# Shaping a small helical binder for calpastatin

Our target is calpastatin, possibly just one domain of it: MSNQITDDPFNLQRFIDGQETGFTPQYHAQTFSTALKEVKNGKKVTHWIWYVFPVIQGLWGGRNNDLYNIQTLDEAKAYLKHPILSSRLRDITIALLNQKHTLYPINIFGYKDVHKVLSCMTLFYYVSKDKLFKDVIDKYYKGKFHQETLTILEHLSIL

Our starting design is a minibinder of 83 residues: SEKLRKYREMVDNLVNADANDPEDLKAEAGALELALFQLQEFLTAVQGAGDYAGSPAGQEAIRVIREQKRRARARLAEVRRRM

Structure prediction before any mutation:
């Protein structure tokens, strides 16, 4: 009798591994615990964006992006059903909404990662319609979704 | 005010960014466009704020916002030329 059970068809474990260790193909980055602390303090000062605010594949490439980019709508839905990943994404999103240091996301994330946060919020709002993600878009991005992300997601939805 | 200080900080960080390769230049250009949008929204809000708009504090805010927009536009033009 041989049973092989796949518990993680999208390899969501890669996000847990990054969040727990900070080890990435590109360099040694920081953990989710550090990311949460920095967001609460209103300023990203270390590297952790790829596995904390993941984005849909097609916009950013490179070794870390290739590892951590979400490939499909089903993977994004599974991410939100994952008990640890969903809880962590919600916790850091709530921390972002509650911090009082600045209203300007460029001051929090810098000129590169400000776009990734919007892309991430757009992705998870698209697949869930959870107001939490829309609240970030409204508060920090004037209600404007990441349009290149929406274009990719609409193409994926007809496949 | 604290809000004006945060706008100055945002523009300072953008104009002093060390963006040199094509991906970073594209990211800075997009961030400058977002900053210009936010500065314009703030300018419109101050200009429409009744008695505050005409006050010495409101007029100073308008001057500062316009200067930050000028700085951001100049940097955006430079970034676009390097792209």
């Amino acid at each position: 009798m041989s049973n092989q059970i796949t518990d993680d068809p999208f390899n969501l474990q890669r996000f847990i591994d990054g969040q727990e260790t900070g080890f990435t193909p590109q360099y040694h980055a920081q953990t989710f615990s550090t990311a949460l602390k920095e967001v609460k303090n209103g300023k990203k000062v270390t590297h952790w964006i790829w596995y904390v605010f993941p984005v849909i594949q097609g916009l950013w490439g490179g070794r870390n992006n290739d590892l951590y980019n979400i490939q499909t709508l089903d993977e994004a839905k599974a991410y939100l059903k994952h008990p640890i990943l969903s809880s962590r994404l919600r916790d850091i999103t709530i921390a972002l909404l509650n911090q009082k240091h600045t209203l300007y996301p460029i001051n929090i994330f810098g000129y590169k990662d400000v776009h990734k946060v919007l892309s991430c919020m757009t992705l998870f709002y698209y697949v869930s319609k959870d107001k939490l993600f829309k609240d970030v878009i409204d508060k920090y991005y004037k209600g404007k979704f990441h349009q290149e992300t929406l274009t990719i997601l609409e193409h994926l939805s007809i496949l | 005010s604290e809000k004006l200080r945060k706008y100055r900080e945002m523009v300072d960080n953008l104009v002093n960014a060390d963006a040199n390769d094509p991906e970073d230049l594209k990211a800075e250009a997009g961030a400058l466009e977002l900053a210009l949008f936010q500065l314009q929204e703030f300018l419109t809000a101050v200009q429409g704020a009744g008695d505050y708009a005409g006050s010495p504090a409101g007029q100073e805010a308008i001057r500062v916002i316009r200067e930050q927009k000028r700085r951001a536009r100049a940097r955006l033009a430079e970034v676009r030329r390097r792209m």

Every structure and every effect on binding described here is computed by a model, not measured in a laboratory.

Let's begin with the site. The binder's first helix lies against target Tyr104, Ile106 and Asn107, and the loop after it rests on target Tyr111. The second helix runs past target Lys112, Tyr111, His115 and Ile106, then on to Lys142 and Lys144. So we have aromatic and aliphatic surface, with positive charges at either end. We compare each variant with the running best, initially the starting design.

## 1. p.Glu28Trp and p.Glu41Asn

We open with two glutamates on the binder's second helix. Glu28 lies against target Tyr111, and Glu41 against target Lys142.

Predicted affinity falls, and we keep the starting design. The model cannot place this variant reliably, so there are no new contacts to read. Tryptophan may be too bulky beside Tyr111, or asparagine too short to reach Lys142, but we cannot separate the two.

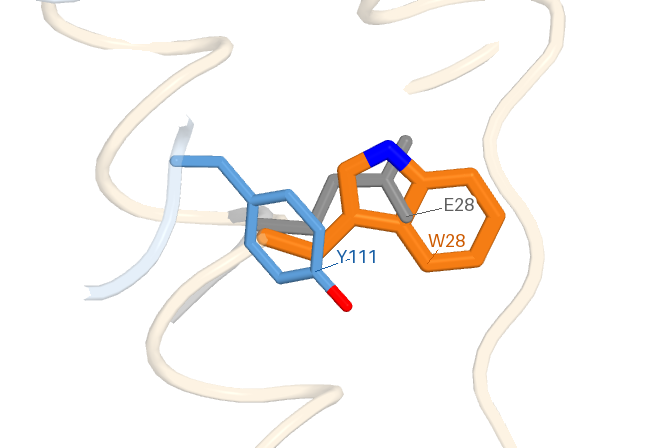
Here p.Glu28Trp is laid onto the earlier pose near target Tyr111, with the old side chain gray, the new one orange and the target blue. Each close-up shows one of several predicted models, with close polar atoms joined by dashes; the text goes by what most predictions agree on, which may be fewer bonds.

## 2. p.Asp24Phe

Binder Asp24, early in the second helix, rests against target Lys112 and forms a salt bridge with it. Suppose we put an aromatic ring there.

The variant is predicted to bind worse, and its placement is uncertain. Phenylalanine cannot pair with a positive charge, so the lost salt bridge is a likely cause.

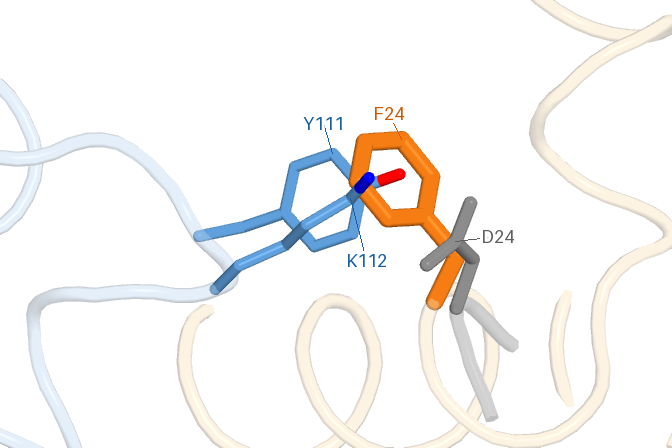
The p.Asp24Phe change is overlaid on the earlier pose, beside target Tyr111 and Lys112.

## 3. p.Lys6Arg

On the first helix, binder Lys6 touches target Tyr104 and hydrogen-bonds to the backbone of target His101, while its own backbone bonds to target Asn107. Arginine keeps the positive charge.

By the model, this variant is less likely to bind. No dependable complex emerges, but charge alone seems insufficient here. Perhaps arginine's broad, flat tip fits poorly where lysine's small amino group sits.

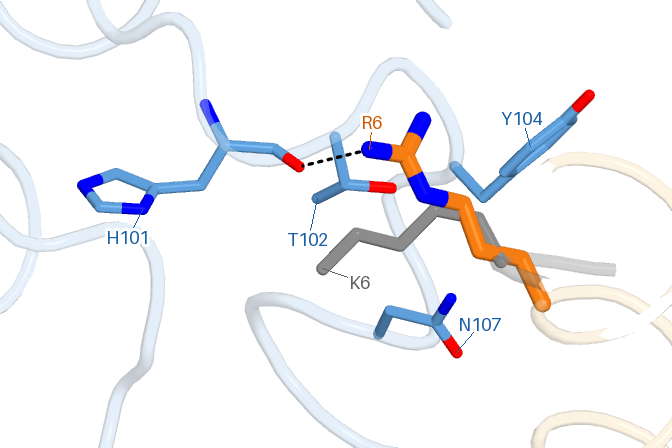
We see p.Lys6Arg among target His101, Thr102, Tyr104 and Asn107.

## 4. p.Asp24Val

Back to binder Asp24, the partner of target Lys112. This time it becomes valine, which is compact and nonpolar.

Predicted affinity falls, and the model settles on no clear arrangement. Since a small side chain fares poorly just as a large one does, the missing negative charge looks like a better explanation than bulk.

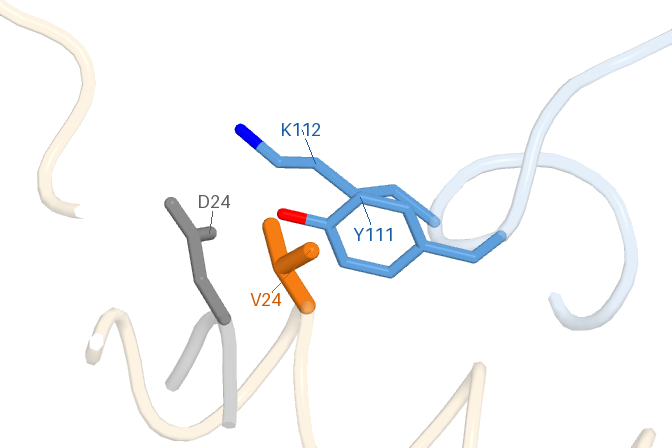
Target Tyr111 and Lys112 appear with p.Asp24Val, set onto the earlier pose.

## 5. p.Tyr7Val and p.Asp24Met

Binder Tyr7, on the first helix, lies against target Tyr104 and hydrogen-bonds to it. It becomes valine, while flexible methionine replaces the Asp24 that pairs with target Lys112.

The pair is predicted to bind worse, with no trustworthy placement. Losing the salt bridge could account for that, so we learn little about valine itself. The starting design remains the running best.

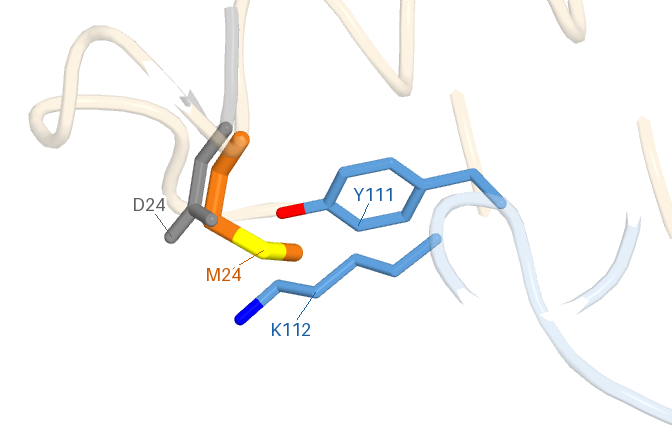
On the earlier pose, p.Asp24Met is shown with target Tyr111 and Lys112.

## 6. p.Gln38Ile

Binder Gln38, on the second helix, only grazes target Tyr104, Pro105, Tyr140 and Lys142. We exchange its amide for a branched hydrocarbon.

Predicted affinity rises sharply, and this becomes the running best. Ile38 settles against Tyr104. Elsewhere, binder Leu34 picks up target His115, and binder Asp24 no longer presses against target Lys112, though their salt bridge stays. The likely lesson is that a patch lined with rings suits a nonpolar side chain better than an amide, which must shed water to sit there.

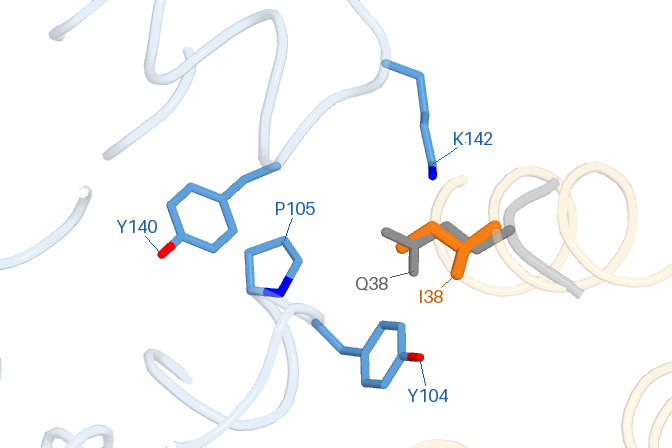
Target Tyr104, Pro105, Tyr140 and Lys142 are drawn around p.Gln38Ile.

## 7. p.Glu23Thr

Near the start of the second helix, binder Glu23 makes only glancing contact with target Gly61. What does threonine do here?

By the model, the variant is far less likely to bind, and it has no reliable position on the target. The contacts don't explain so large an effect. One possibility is that threonine, a poorer helix former, unsettles this end of the helix.

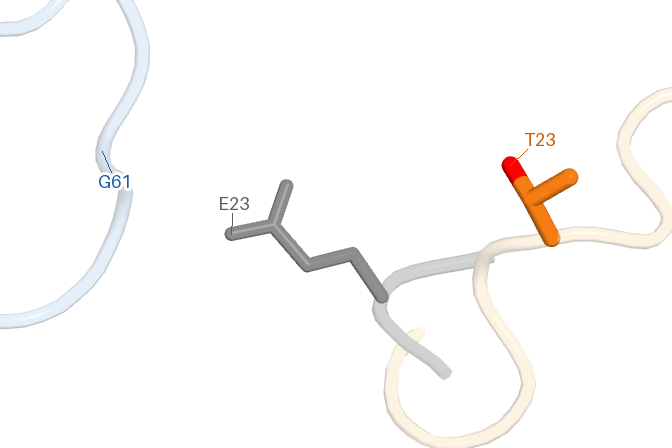
The p.Glu23Thr change is placed on the earlier pose near target Gly61.

## 8. p.Lys3Met and p.Tyr7Ile

Both of these first-helix residues face target Tyr104. Binder Lys3 brushes it, while Tyr7 lies against it and makes a hydrogen bond.

This variant is predicted to bind far better, and we carry both changes forward. Ile7 stays against Tyr104 without the hydrogen bond, and Met3 still only brushes the ring. Binder Leu34 gains target Val114, while a salt bridge between binder Lys26 and target Glu148 disappears.

Nonpolar side chains may let the helices seat more snugly, but neither change can claim the credit alone. The earlier valine at position 7 came with the loss of Asp24, so it offers no clean comparison.

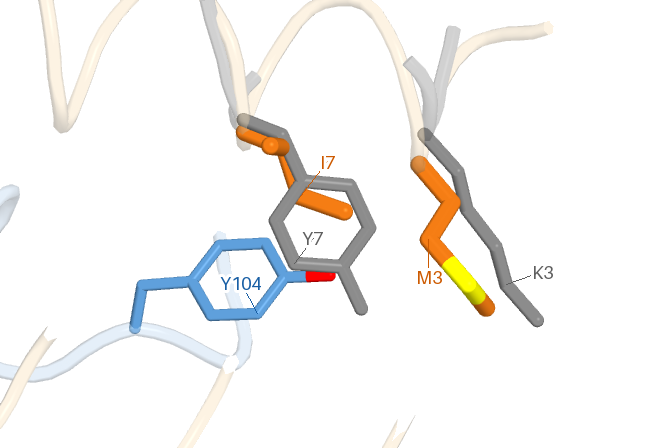
Both p.Tyr7Ile and p.Lys3Met are shown with target Tyr104.

## 9. p.Lys26Arg

Binder Lys26, on the second helix, now hardly reaches target Glu148. We give it arginine's longer side chain.

Predicted affinity is essentially unchanged, so the running best stands. Arg26 finds no lasting partner, although binder Phe42 gains contact with target Lys142. Position 26 probably contributes little in this arrangement.

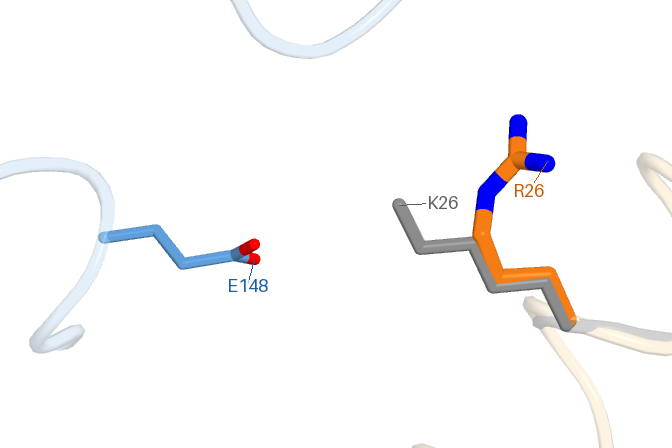
This view shows p.Lys26Arg and target Glu148.

## 10. p.Ala31Leu

Binder Ala31, on the second helix, sits against target Tyr111. Leucine offers more nonpolar surface.

Predicted affinity falls steeply, and the model cannot dock the variant with any certainty. Alanine probably marks a close approach between the proteins, where a larger side chain would push them apart.

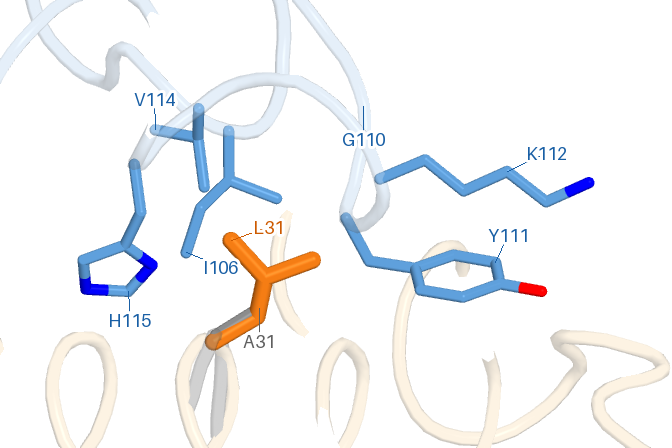
Laid onto the earlier pose, p.Ala31Leu appears among target Ile106, Gly110, Tyr111, Lys112, Val114 and His115.

## 11. p.Leu14Trp

Binder Leu14, late in the first helix, meets target Ile106. Tryptophan brings a broad double ring to that contact.

The variant is predicted to bind much worse, and its bound arrangement is unresolved. The likely difficulty is shape: leucine can nestle against isoleucine in a space that a rigid indole may overfill.

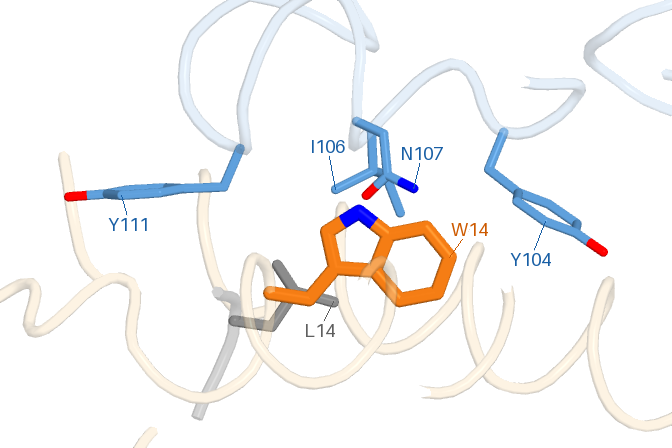
Target Tyr104, Ile106, Asn107 and Tyr111 accompany p.Leu14Trp, overlaid on the earlier pose.

## 12. p.Leu34Tyr

By now, Leu34 on the binder's second helix touches target Ile106, Val114, His115 and Tyr141. Tyrosine supplies a ring and a hydroxyl.

By the model, binding becomes less likely. Tyr34 keeps Ile106 and Tyr141, adds target Pro105 and hydrogen-bonds to the backbone of target Tyr140, but gives up Val114 and His115. Binder Asn13 also gains a hydrogen bond to target Asn107. Apparently these new bonds do not repay the loss of leucine's fit.

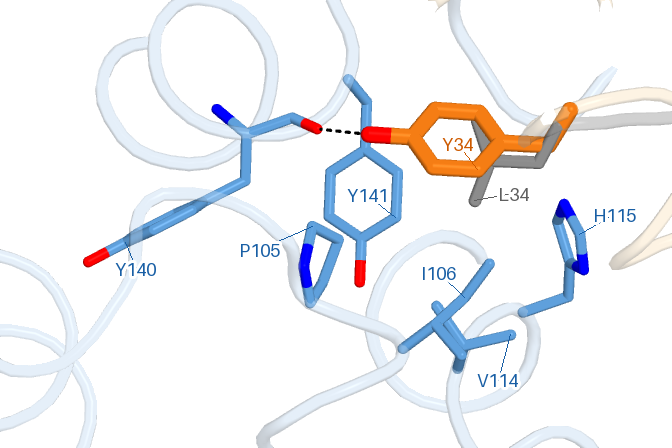
We see p.Leu34Tyr with target Pro105, Ile106, Val114, His115, Tyr140 and Tyr141.

## 13. p.Met3Trp

Binder Met3, near the start of the first helix, only skims target Tyr104. We put tryptophan in its place.

The variant is predicted to bind about as well, and we keep methionine. Trp3 makes a backbone hydrogen bond to Tyr104, and binder Phe42 meets target Lys142. This edge of the interface seems to have room for bulk without rewarding it.

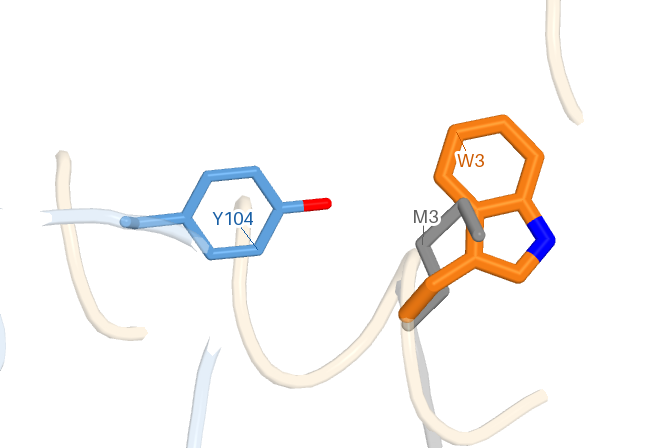
The p.Met3Trp change is drawn beside target Tyr104.

## 14. p.Met10Asn and p.Phe42Tyr

Binder Met10, on the first helix, spans target Tyr104 and Ile106, with a backbone hydrogen bond to target Asn107. Binder Phe42 meets Tyr104 from the second helix. Both become more polar.

Predicted affinity falls. Asn10 touches Tyr104 and Asn107 but loses Ile106 and the hydrogen bond. Tyr42 keeps Tyr104 and adds target Lys142, while binder Ala31 gains Ile106. Removing methionine's nonpolar cover is a plausible cause, though neither change is tested alone.

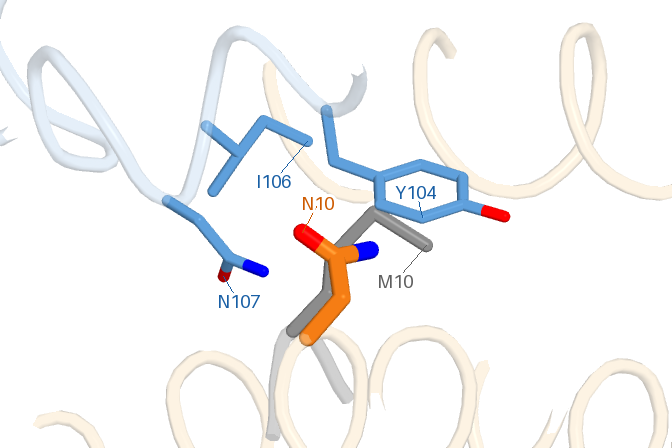
Target Tyr104, Ile106 and Asn107 are shown with p.Met10Asn.

## 15. p.Gly30Leu and p.Glu41Gln

On the second helix, binder Gly30 scarcely meets target His115, and binder Glu41 lies along target Lys142. One gains a side chain, and the other loses its charge.

Predicted affinity holds about level, and neither change is kept. Leu30 still only grazes His115, and Gln41 retains Lys142. That contact may depend more on side-chain length than on charge, although opposing effects could be cancelling.

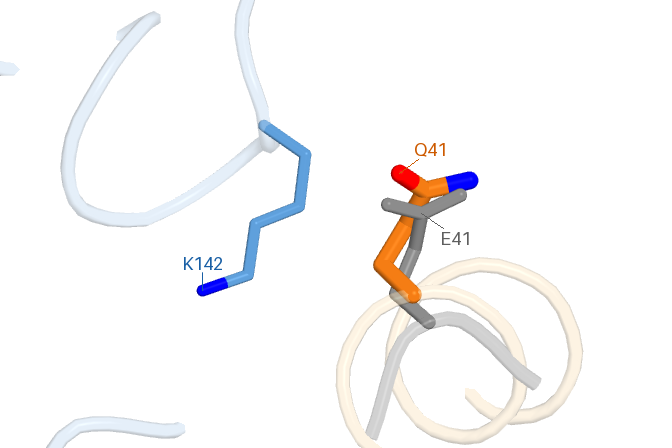
Here p.Glu41Gln appears next to target Lys142.

## 16. p.Phe42Asp

Binder Phe42 rests its ring against target Tyr104. Aspartate puts a short, negatively charged side chain there instead.

The variant is predicted to bind better and becomes the running best. Asp42 hydrogen-bonds to Tyr104 and forms a salt bridge with target Lys142, while binder Met3 now sits against Tyr104. A carboxylate probably suits this spot because it can satisfy both the tyrosine's hydroxyl and the lysine's charge.

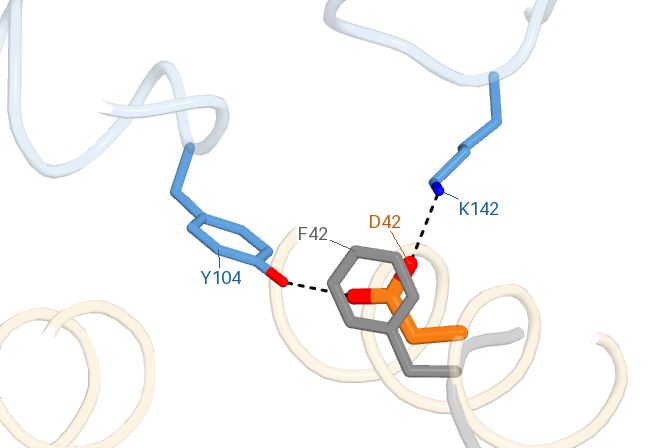
The p.Phe42Asp change is shown with target Tyr104 and Lys142.

## What this target wants from a binder

The best design overall carries p.Lys3Met, p.Tyr7Ile, p.Gln38Ile and p.Phe42Asp, and is predicted to bind far better than the start, with a confidently modelled interface.

Here is its sequence: SEMLRKIREMVDNLVNADANDPEDLKAEAGALELALFILQEDLTAVQGAGDYAGSPAGQEAIRVIREQKRRARARLAEVRRRM

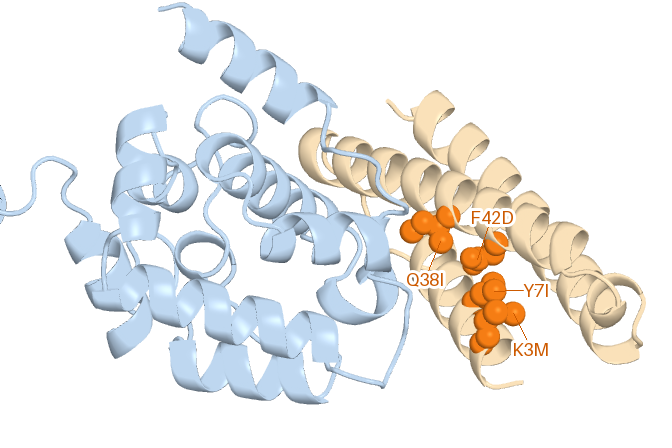
The whole final complex shows the target in pale blue and the binder in pale orange, with side chains that differ from the start as orange spheres.

So what do the predictions favor? First, a nonpolar centre built from medium-sized side chains. Binder Met3, Ile7, Met10 and Ile38 gather around target Tyr104, while binder Met10, Leu14 and Leu34 cover target Ile106. Against target Tyr111, they favor a small alanine at binder position 31.

Second, they favor well-placed charges around that centre: binder Asp24 for target Lys112, and binder Asp42 for target Lys142 and Tyr104. They also favor keeping binder Lys6 and Glu23, although the reason for the glutamate remains unclear.

Finally, they argue against extra bulk at binder positions 14, 31 and 34, against nonpolar replacements for Asp24 and, more tentatively, against a short polar residue at position 10. For predicted affinity at this site, aim for a snug nonpolar fit in the middle and acidic partners for the lysines on either side.